An arginine on a short helix marks this site on the aminoacrylate peracid reductase RutC. It stands between an aspartate and proline on one side and a tyrosine on the other, with loops nearby offering leucine, proline and exposed backbone. The binder is a 64-residue minibinder with three helices. All structures and binding effects described here are computed predictions rather than laboratory measurements.

Target sequence: MNQPTHTRIRMFNTKDTYPNQALDNDLCQAVRAGNTVYVRGQVGTDFDGNLVGLGDPQAQAQQAMKNIKQLLEEAGSDLSHIVKTTTYIIDPRYREPVYQEVGKWLKGVFPISTGLVVSALGQPQWLMEIDVIAVIPDNWKPAQV

Starting binder: MLTLEELYDAVYDSYIADGFSEEEAELLANRYVAQGEYFYVELGDEEAYEEVIKNFRKYGIINV

Predicted structure:
Amino acid sequence: MNQPTHTRIRMFNTKDTYPNQALDNDLCQAVRAGNTVYVRGQVGTDFDGNLVGLGDPQAQAQQAMKNIKQLLEEAGSDLSHIVKTTTYIIDPRYREPVYQEVGKWLKGVFPISTGLVVSALGQPQWLMEIDVIAVIPDNWKPAQV
Amino acid sequence: MLTLEELYDAVYDSYIADGFSEEEAELLANRYVAQGEYFYVELGDEEAYEEVIKNFRKYGIINV
Repeated sequence: MNQPTHTRIRMFNTKDTYPNQALDNDLCQAVRAGNTVYVRGQVGTDFDGNLVGLGDPQAQAQQAMKNIKQLLEEAGSDLSHIVKTTTYIIDPRYREPVYQEVGKWLKGVFPISTGLVVSALGQPQWLMEIDVIAVIPDNWKPAQV
Repeated sequence: MLTLEELYDAVYDSYIADGFSEEEAELLANRYVAQGEYFYVELGDEEAYEEVIKNFRKYGIINV
């Protein structure tokens, strides 16, 4: 009864991340609930707030996958545990560069995948976004760093 | 360097040439102009804007 049900990873408030917007939301980059990890949608922005890949969907997808890898490791998980991806692109012409990049990171992982072309993302410079769900196998231990 | 109006026209024409409707081409052209406005107007960063335009050409978003 007194064990927490989930762990929040990289907590932040939108007033600090988006100071030019009238927002005040308490969020985090990832949540681990038991052996399931939910990762907030990642864009081409690194954890210092720098956009990587100006006008470049492949470079933004690469940065998004770097973020996901780091967040999963902080949750005690691994890229190989990803069971589902949801990918958002703003242009059907971006499907190949984004899927090809994500596919390099997830070779042999076989997640289920939902892909959408959307009218816009939360900022005009964001060309793609991806969220994932991972499930950690019982008794799995991270590799020694 | 393309102006934002030239960017709009270049994107619009690219999508029309690919068989998109006028309504779809207008929506997509406005979306790419918003990216240009962010770098060129909000940030005032001409080098970032030129890099964005270069990558729009690379990915076939514009052809000029």

At the start, the binder's first helix meets that arginine, the target's Arg93, through Ser14, Tyr15 and a salt bridge from Asp18. The second helix runs past the target's Ile90, Asp91 and Pro124, and the third lies along the target's Leu54 to Pro57. Each round makes one change to the best design so far and is judged against it.

The first round is Ala48Trp, in the binder's third helix, where the alanine only grazes the target's Leu54. The model says the change weakens the interface. The variant has no reliable placement on the target, so its contacts cannot be read, though the indole may simply be too large for this spot. Ala48 stays.

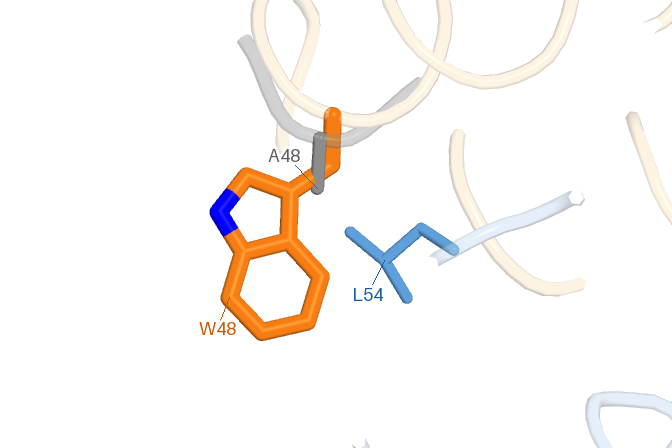
Ala48Trp beside the target's Leu54, with the old side chain in gray, the new one in orange and target residues in blue. In every panel, a dashed line is a polar contact in that particular model; only those that persist from model to model count as bonds in the text.

Asn55Asp alters a residue of the same helix that hydrogen-bonds to the backbone of the target's Leu54 and rests against Gly55 and Asp56. The variant's predicted grip is far looser than before, and Asn55 is retained. Again the model finds no dependable pose. Aspartate has nearly the same shape, but it probably suffers from lacking the amide's hydrogen-bond donor and from bringing negative charge close to the target's Asp56.

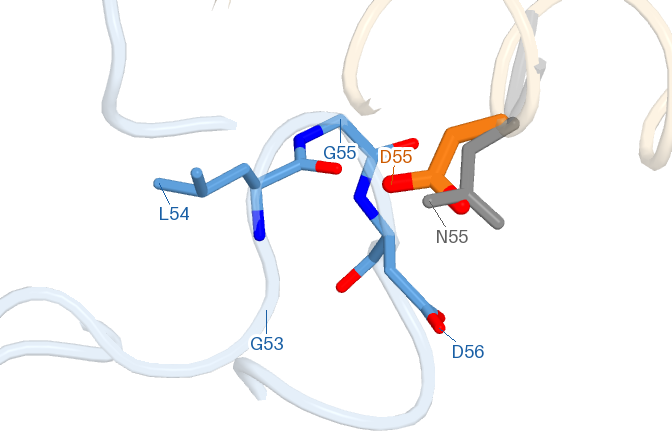
Asn55Asp, laid onto the earlier design's pose, with the target's Gly53, Leu54, Gly55 and Asp56.

In the second helix, the binder is altered by Gln35Glu, where the glutamine lies against the target's Pro124. Its predicted grip is thereby tightened, and this becomes the best design so far. Glutamate keeps the proline contact, while the binder's Tyr15 stops pressing against the target's Asp91. The new charge may suit the surroundings, but these contacts do not explain the gain.

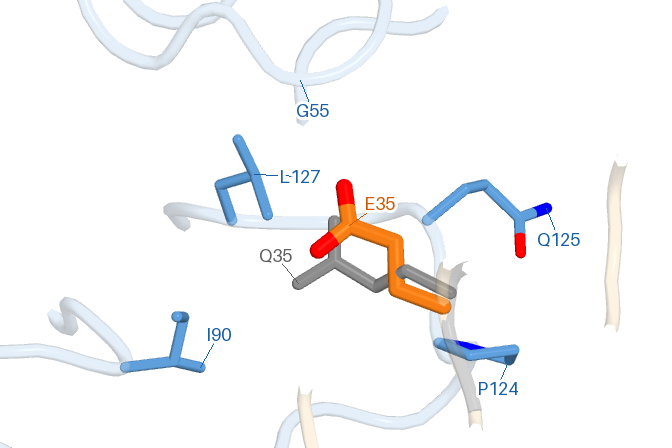
Gln35Glu among the target's Gly55, Ile90, Pro124, Gln125 and Leu127.

Leu28Lys replaces a second-helix leucine that just brushes the target's Ile90. The model says this greatly strengthens the interface, and it is carried forward with Glu35. The lysine hydrogen-bonds to the backbone of the target's Ile90, Val118 and Ser119. The binder's Arg31 gains a bond to the backbone of the target's Trp126, although Ile61 slips off the target's Arg93. A flexible chain ending in an ammonium group can satisfy exposed carbonyls as leucine cannot, which is the likely benefit.

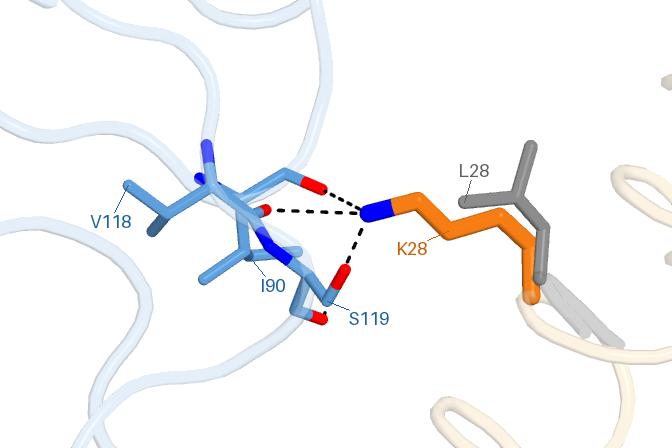
Leu28Lys with the target's Ile90, Val118 and Ser119.

One turn along comes Tyr32His. The tyrosine now leans on the target's Ile90 and hydrogen-bonds to Asp91. The variant's computed grip is tighter than before, so His32 joins the best design so far. Histidine keeps the bond and nestles against the target's Asp91 and Tyr94. The binder's Ser14, Phe20 and Arg31 gain contacts with the target's Arg93, Pro92 and Ala120 respectively, while Lys28 releases the target's Ser119. A compact ring that still bonds to the aspartate may let the surfaces settle together better.

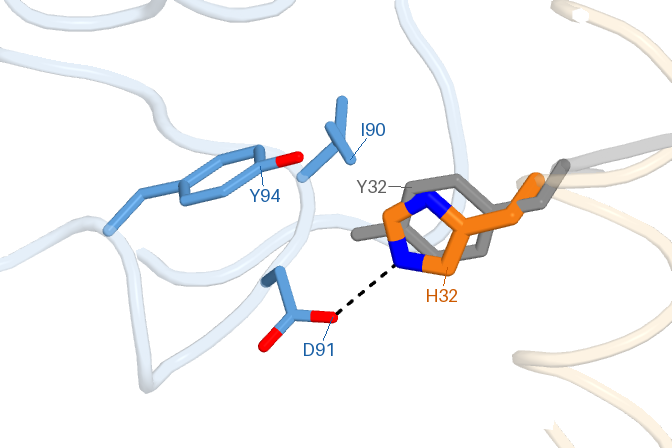
Tyr32His with the target's Ile90, Asp91 and Tyr94.

His32Asn then exchanges that ring, with its hold on the target's Asp91 and Tyr94, for a small amide. The modelled grip is thereby loosened sharply, and His32 remains. Asparagine makes no lasting contact. The binder's Glu35 reaches the target's Gln125, but the new Phe20 and Arg31 contacts disappear, as does the hydrogen bond from the binder's Tyr38 to Gln125. Polarity alone seems insufficient here, since both tyrosine and histidine also supply a ring and greater reach.

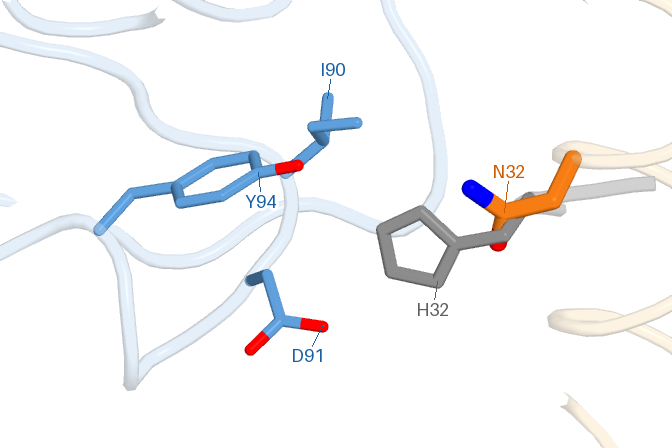
Asn replacing His32, with the target's Ile90, Asp91 and Tyr94.

Leu27His concerns a second-helix residue with no consistent target contact. The model says it leaves the interface about as strong as it was, and the change is not adopted. The histidine does touch the target's Ser119, but this contact at the rim apparently adds little.

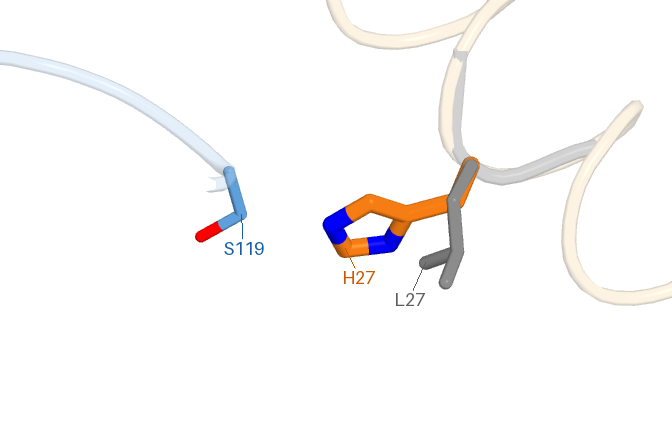
Leu27His near the target's Ser119.

Next is Arg31Leu, in the middle of the second helix. The arginine lies along the target's Ile90, Ala120 and Pro124 and hydrogen-bonds to the backbone of Pro124 and Trp126. The variant's predicted grip is much looser than before, so Arg31 stays. Leucine keeps only the Ile90 and Ala120 contacts. The binder's Tyr38 also loses its bond to the target's Gln125, and Glu51 leaves the target's Leu54. The site probably depends on arginine's combination of length, flexibility and a charged tip.

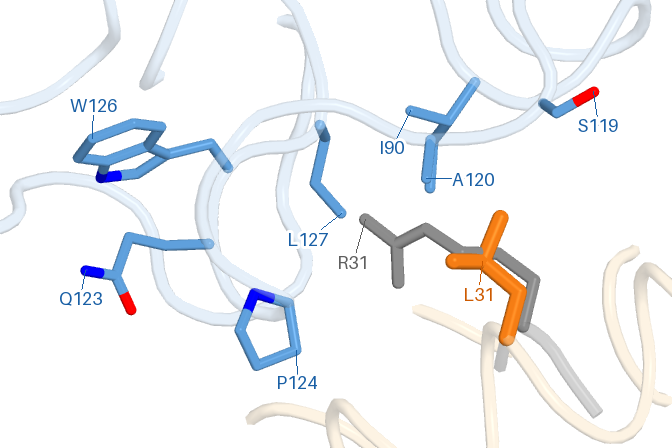
Arg31Leu with the target's Ile90, Ala120, Pro124, Trp126 and neighbors.

Gly60Trp alters the loop after the third helix, where the glycine's backbone hydrogen-bonds to the target's Arg93. The predicted grip is thereby greatly loosened, and the glycine is kept. No trustworthy pose emerges. Glycine allows backbone angles that other residues resist, so tryptophan may distort the turn or simply find no room.

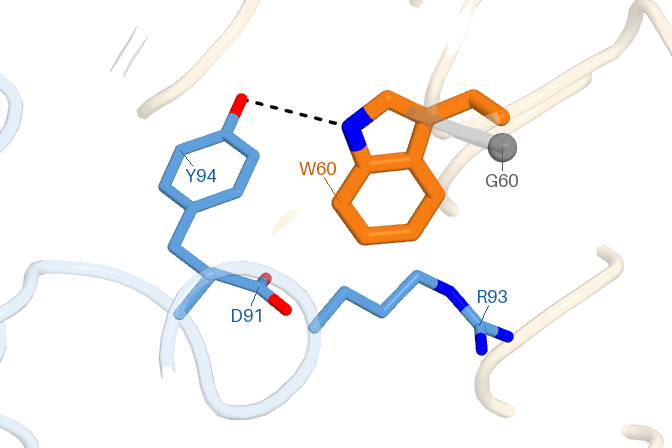
Gly60Trp near the target's Asp91, Arg93 and Tyr94.

Ser14Asn changes a first-helix residue that hydrogen-bonds to the target's Arg93 through both backbone and side chain. The model says the interface holds at about the same strength, and the best design so far keeps its serine. Asparagine only skims Arg93. The serine's bonds therefore look dispensable, perhaps because the binder's Asp18 and Gly60 also engage that arginine.

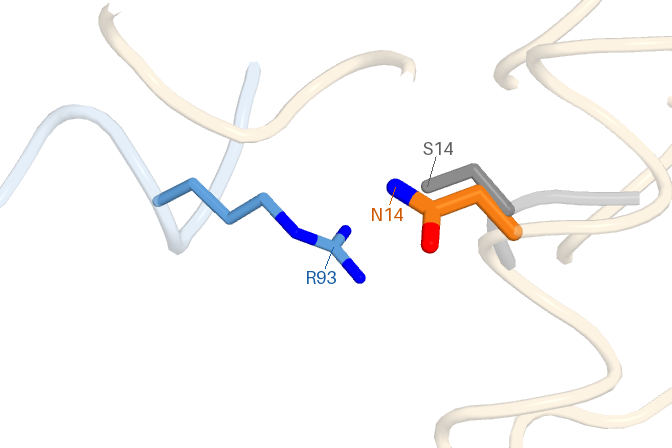
Ser14Asn beside the target's Arg93.

Arg31Ile returns to the arginine that spans the target's Ile90, Ala120 and Pro124 and bonds to the backbone of Pro124 and Trp126. The variant's modelled grip is far looser than before, and it is set aside. Isoleucine touches only the target's Ser119. The binder's Ser14 and Ile61 lose contacts with the target's Arg93, and Tyr38 loses its bond to the target's Gln125. Like leucine, this short nonpolar chain seems unable to replace arginine's reach and polar end.

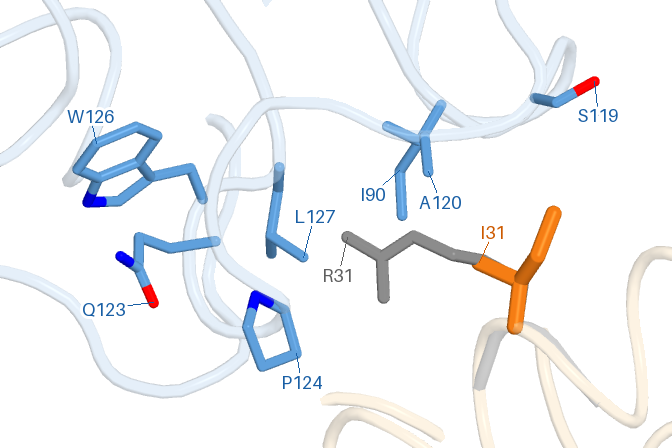
Arg31Ile with the target's Ile90, Ser119, Ala120, Pro124, Trp126 and neighbors.

Tyr59Phe removes a hydroxyl from the third helix. The tyrosine hydrogen-bonds to the target's Asp56 and sits against Asp56, Pro57, Tyr94 and Pro97. The predicted grip is kept much as it was, and Tyr59 stays in place. Phenylalanine gives up the bond, preserves the ring contacts and also meets the target's Gln58. This suggests that the ring does most of the work.

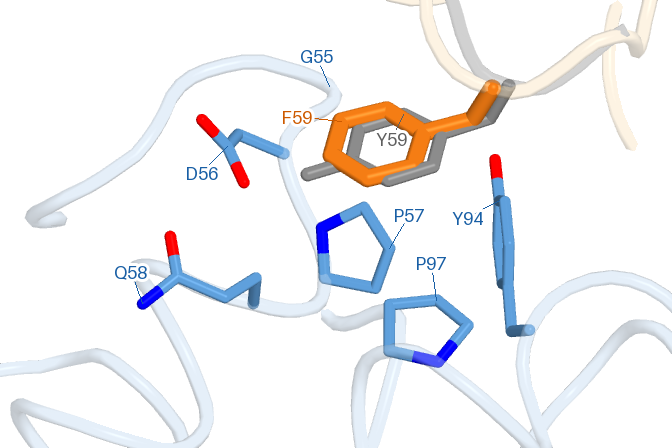
Tyr59Phe among the target's Asp56, Pro57, Gln58, Tyr94 and Pro97.

Ile61Trp enlarges a loop residue resting on the target's Arg93 and Tyr94. The model says this weakens the interface severely, so Ile61 is retained. Tryptophan keeps both contacts and adds the target's Pro57, and nearby contacts form, including a salt bridge from the binder's Lys58 to the target's Asp56. However, the binder's Lys28 loses its bond to the target's Ile90, and Arg31 leaves the target's Ala120 and Pro124. The bulk may shift the binder toward one side of the site at the other's expense.

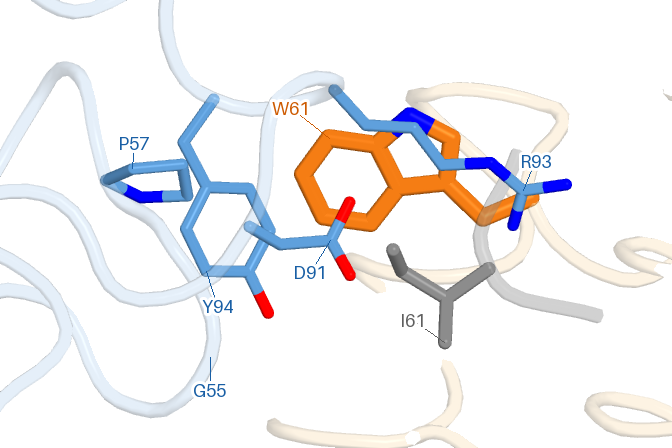
Ile61Trp with the target's Pro57, Arg93, Tyr94 and neighbors.

Arg31Tyr puts a polar aromatic in place of the arginine, with its Ile90, Ala120 and Pro124 contacts and its bonds to the target's backbone. The variant's computed grip is far looser than before, and Arg31 stays. Tyrosine reproduces the packing and hydrogen-bonds to the backbone of the target's Leu121, Gln123 and Trp126. The binder's Ala34 and Glu35 gain contacts, while Ser14, His32 and Tyr38 lose some. Backbone bonds alone are evidently not enough: all three replacements lack arginine's charge and long flexible chain, and either could matter.

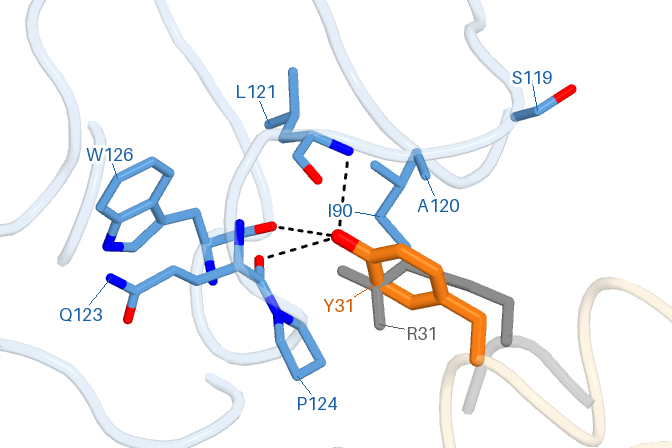
Arg31Tyr with the target's Ile90, Ala120, Leu121, Gln123, Pro124 and Trp126.

Glu51Arg reverses the charge of a third-helix residue lying against the target's Leu54. The predicted grip is thereby loosened a great deal, and Glu51 is kept. Arginine makes only glancing contact with the leucine, and the binder's Phe20 leaves the target's Pro92. These modest losses do not readily account for so large a drop.

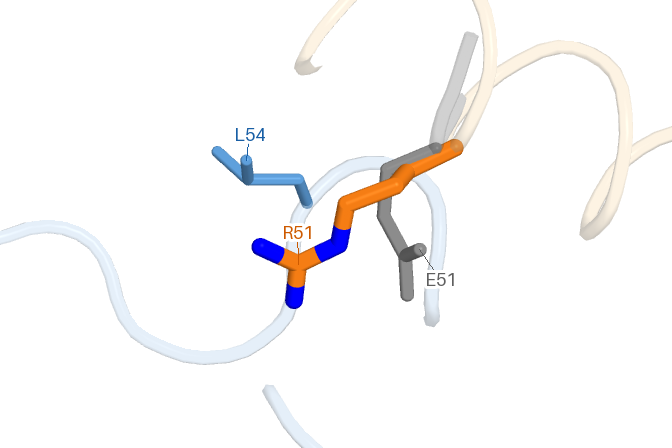
Glu51Arg beside the target's Leu54.

Glu35Met replaces the glutamate, which by now hydrogen-bonds to the backbone of the target's Gly55 as well as touching Pro124. The model says the interface becomes much weaker, so Glu35 remains. Methionine spreads over the target's Pro124, Gln125 and Leu127 but forms no bond to Gly55. The binder's His32 loses its bond to the target's Asp91 and its contact with Tyr94, and Phe20 comes off the target's Pro92. A polar end, best of all a carboxylate, seems worth more here than extra nonpolar surface.

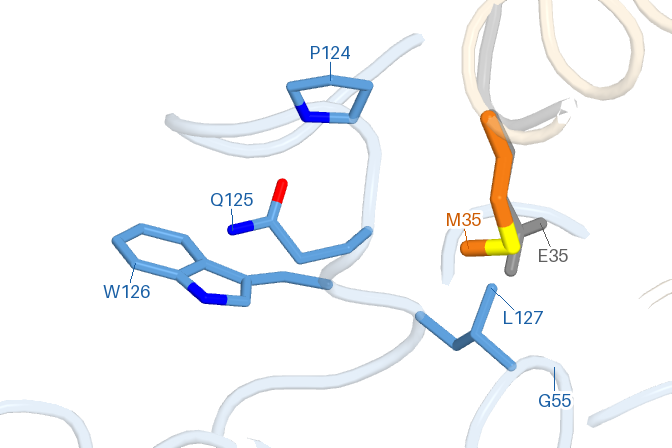
Glu35Met among the target's Gly55, Pro124, Gln125, Trp126 and Leu127.

Phe20Leu falls in the loop after the first helix, where the ring touches the target's Pro92. The variant's predicted grip is no tighter or looser than before, and the phenylalanine stays. Leucine has no persistent target contact, which suggests that the Pro92 contact contributes little.

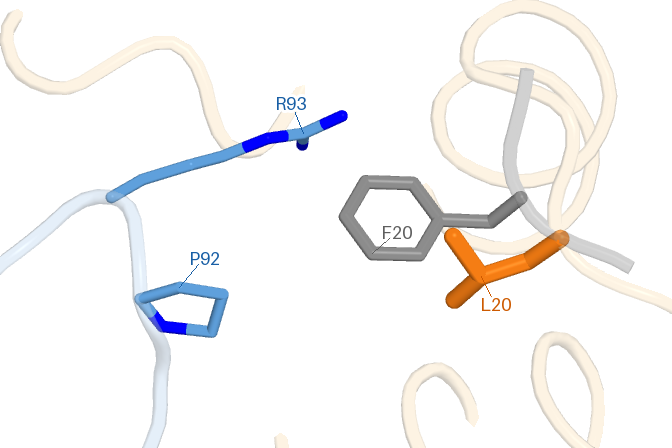
Phe20Leu near the target's Pro92 and Arg93.

With Val52Asn, the binder is altered at a third-helix valine that covers the target's Leu54 and Gly55. Its modelled grip is thereby greatly loosened, and the change is dropped. Asparagine only brushes Gly55, while the binder's Phe39 and Glu51 lose the target's Gln125 and Leu54 respectively. An amide is probably a poor partner for this nonpolar patch.

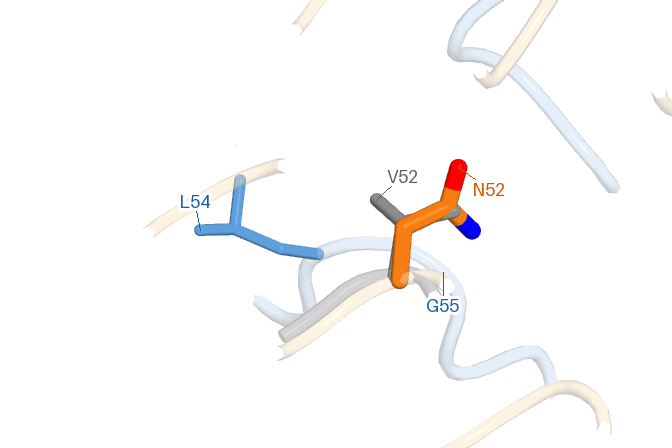
Val52Asn with the target's Leu54 and Gly55.

Ala34Asn changes a second-helix alanine in faint contact with the target's Pro124. The model says this weakens the interface considerably, so Ala34 stays. Asparagine finds no stable partner, and the binder's Ser14, Arg31 and Tyr38 lose contacts with the target's Arg93, Ile90 and Pro124 respectively. Asparagine favors helices less than alanine does and may unsettle the one that presents Arg31 and Tyr38.

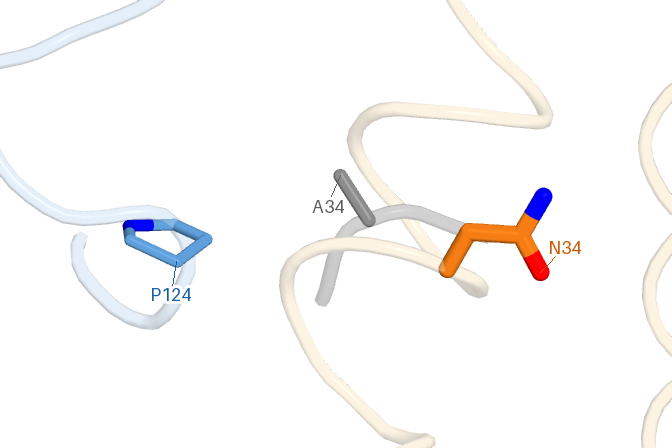
Ala34Asn beside the target's Pro124.

The best design overall carries Leu28Lys/Tyr32His/Gln35Glu, all in the second helix. It is predicted to bind far better than the starting design, with a confidently modelled interface.

Final binder: MLTLEELYDAVYDSYIADGFSEEEAELKANRHVAEGEYFYVELGDEEAYEEVIKNFRKYGIINV

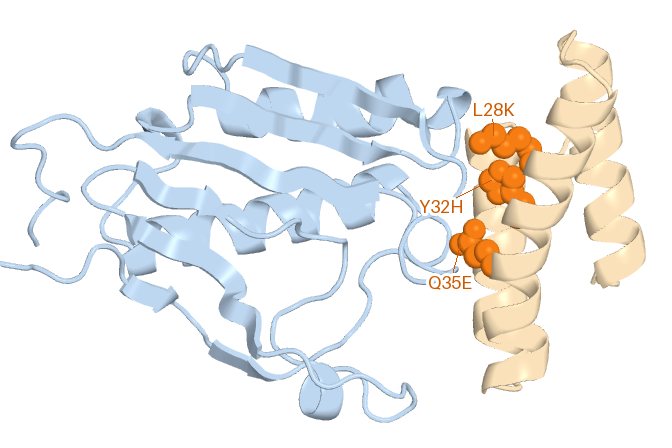
The final complex, with the target in pale blue, the binder in pale orange and the side chains that differ from the start as orange spheres.

The predictions favor a second helix whose polar side chains reach into the target's loops. Lys28 and Arg31 offer long, positively charged donors to the backbone around the target's Ile90 and Pro124 to Trp126. Position 32 does best with a compact ring that bonds to the target's Asp91 and meets Tyr94, and position 35 with glutamate between the target's Gly55 and Pro124.

Along the third helix, the model prefers nonpolar Val52 over the target's Leu54, glutamate at 51 and a neutral amide at 55. An aromatic ring at 59 fits among the target's Pro57, Tyr94 and Pro97, with or without its hydroxyl. Gly60 and Ile61 suit the approach to the target's Arg93, whose salt bridge with the binder's Asp18 persists but is untested. Positions 14, 20 and 27 tolerate the replacements tried.

The predictions argue against tryptophan at 48, 60 or 61, asparagine at 32, 34 or 52, methionine at 35, arginine at 51, aspartate at 55 and trading Arg31 for an uncharged residue. Added contact at one position is a poor guide when it comes with losses along the second helix.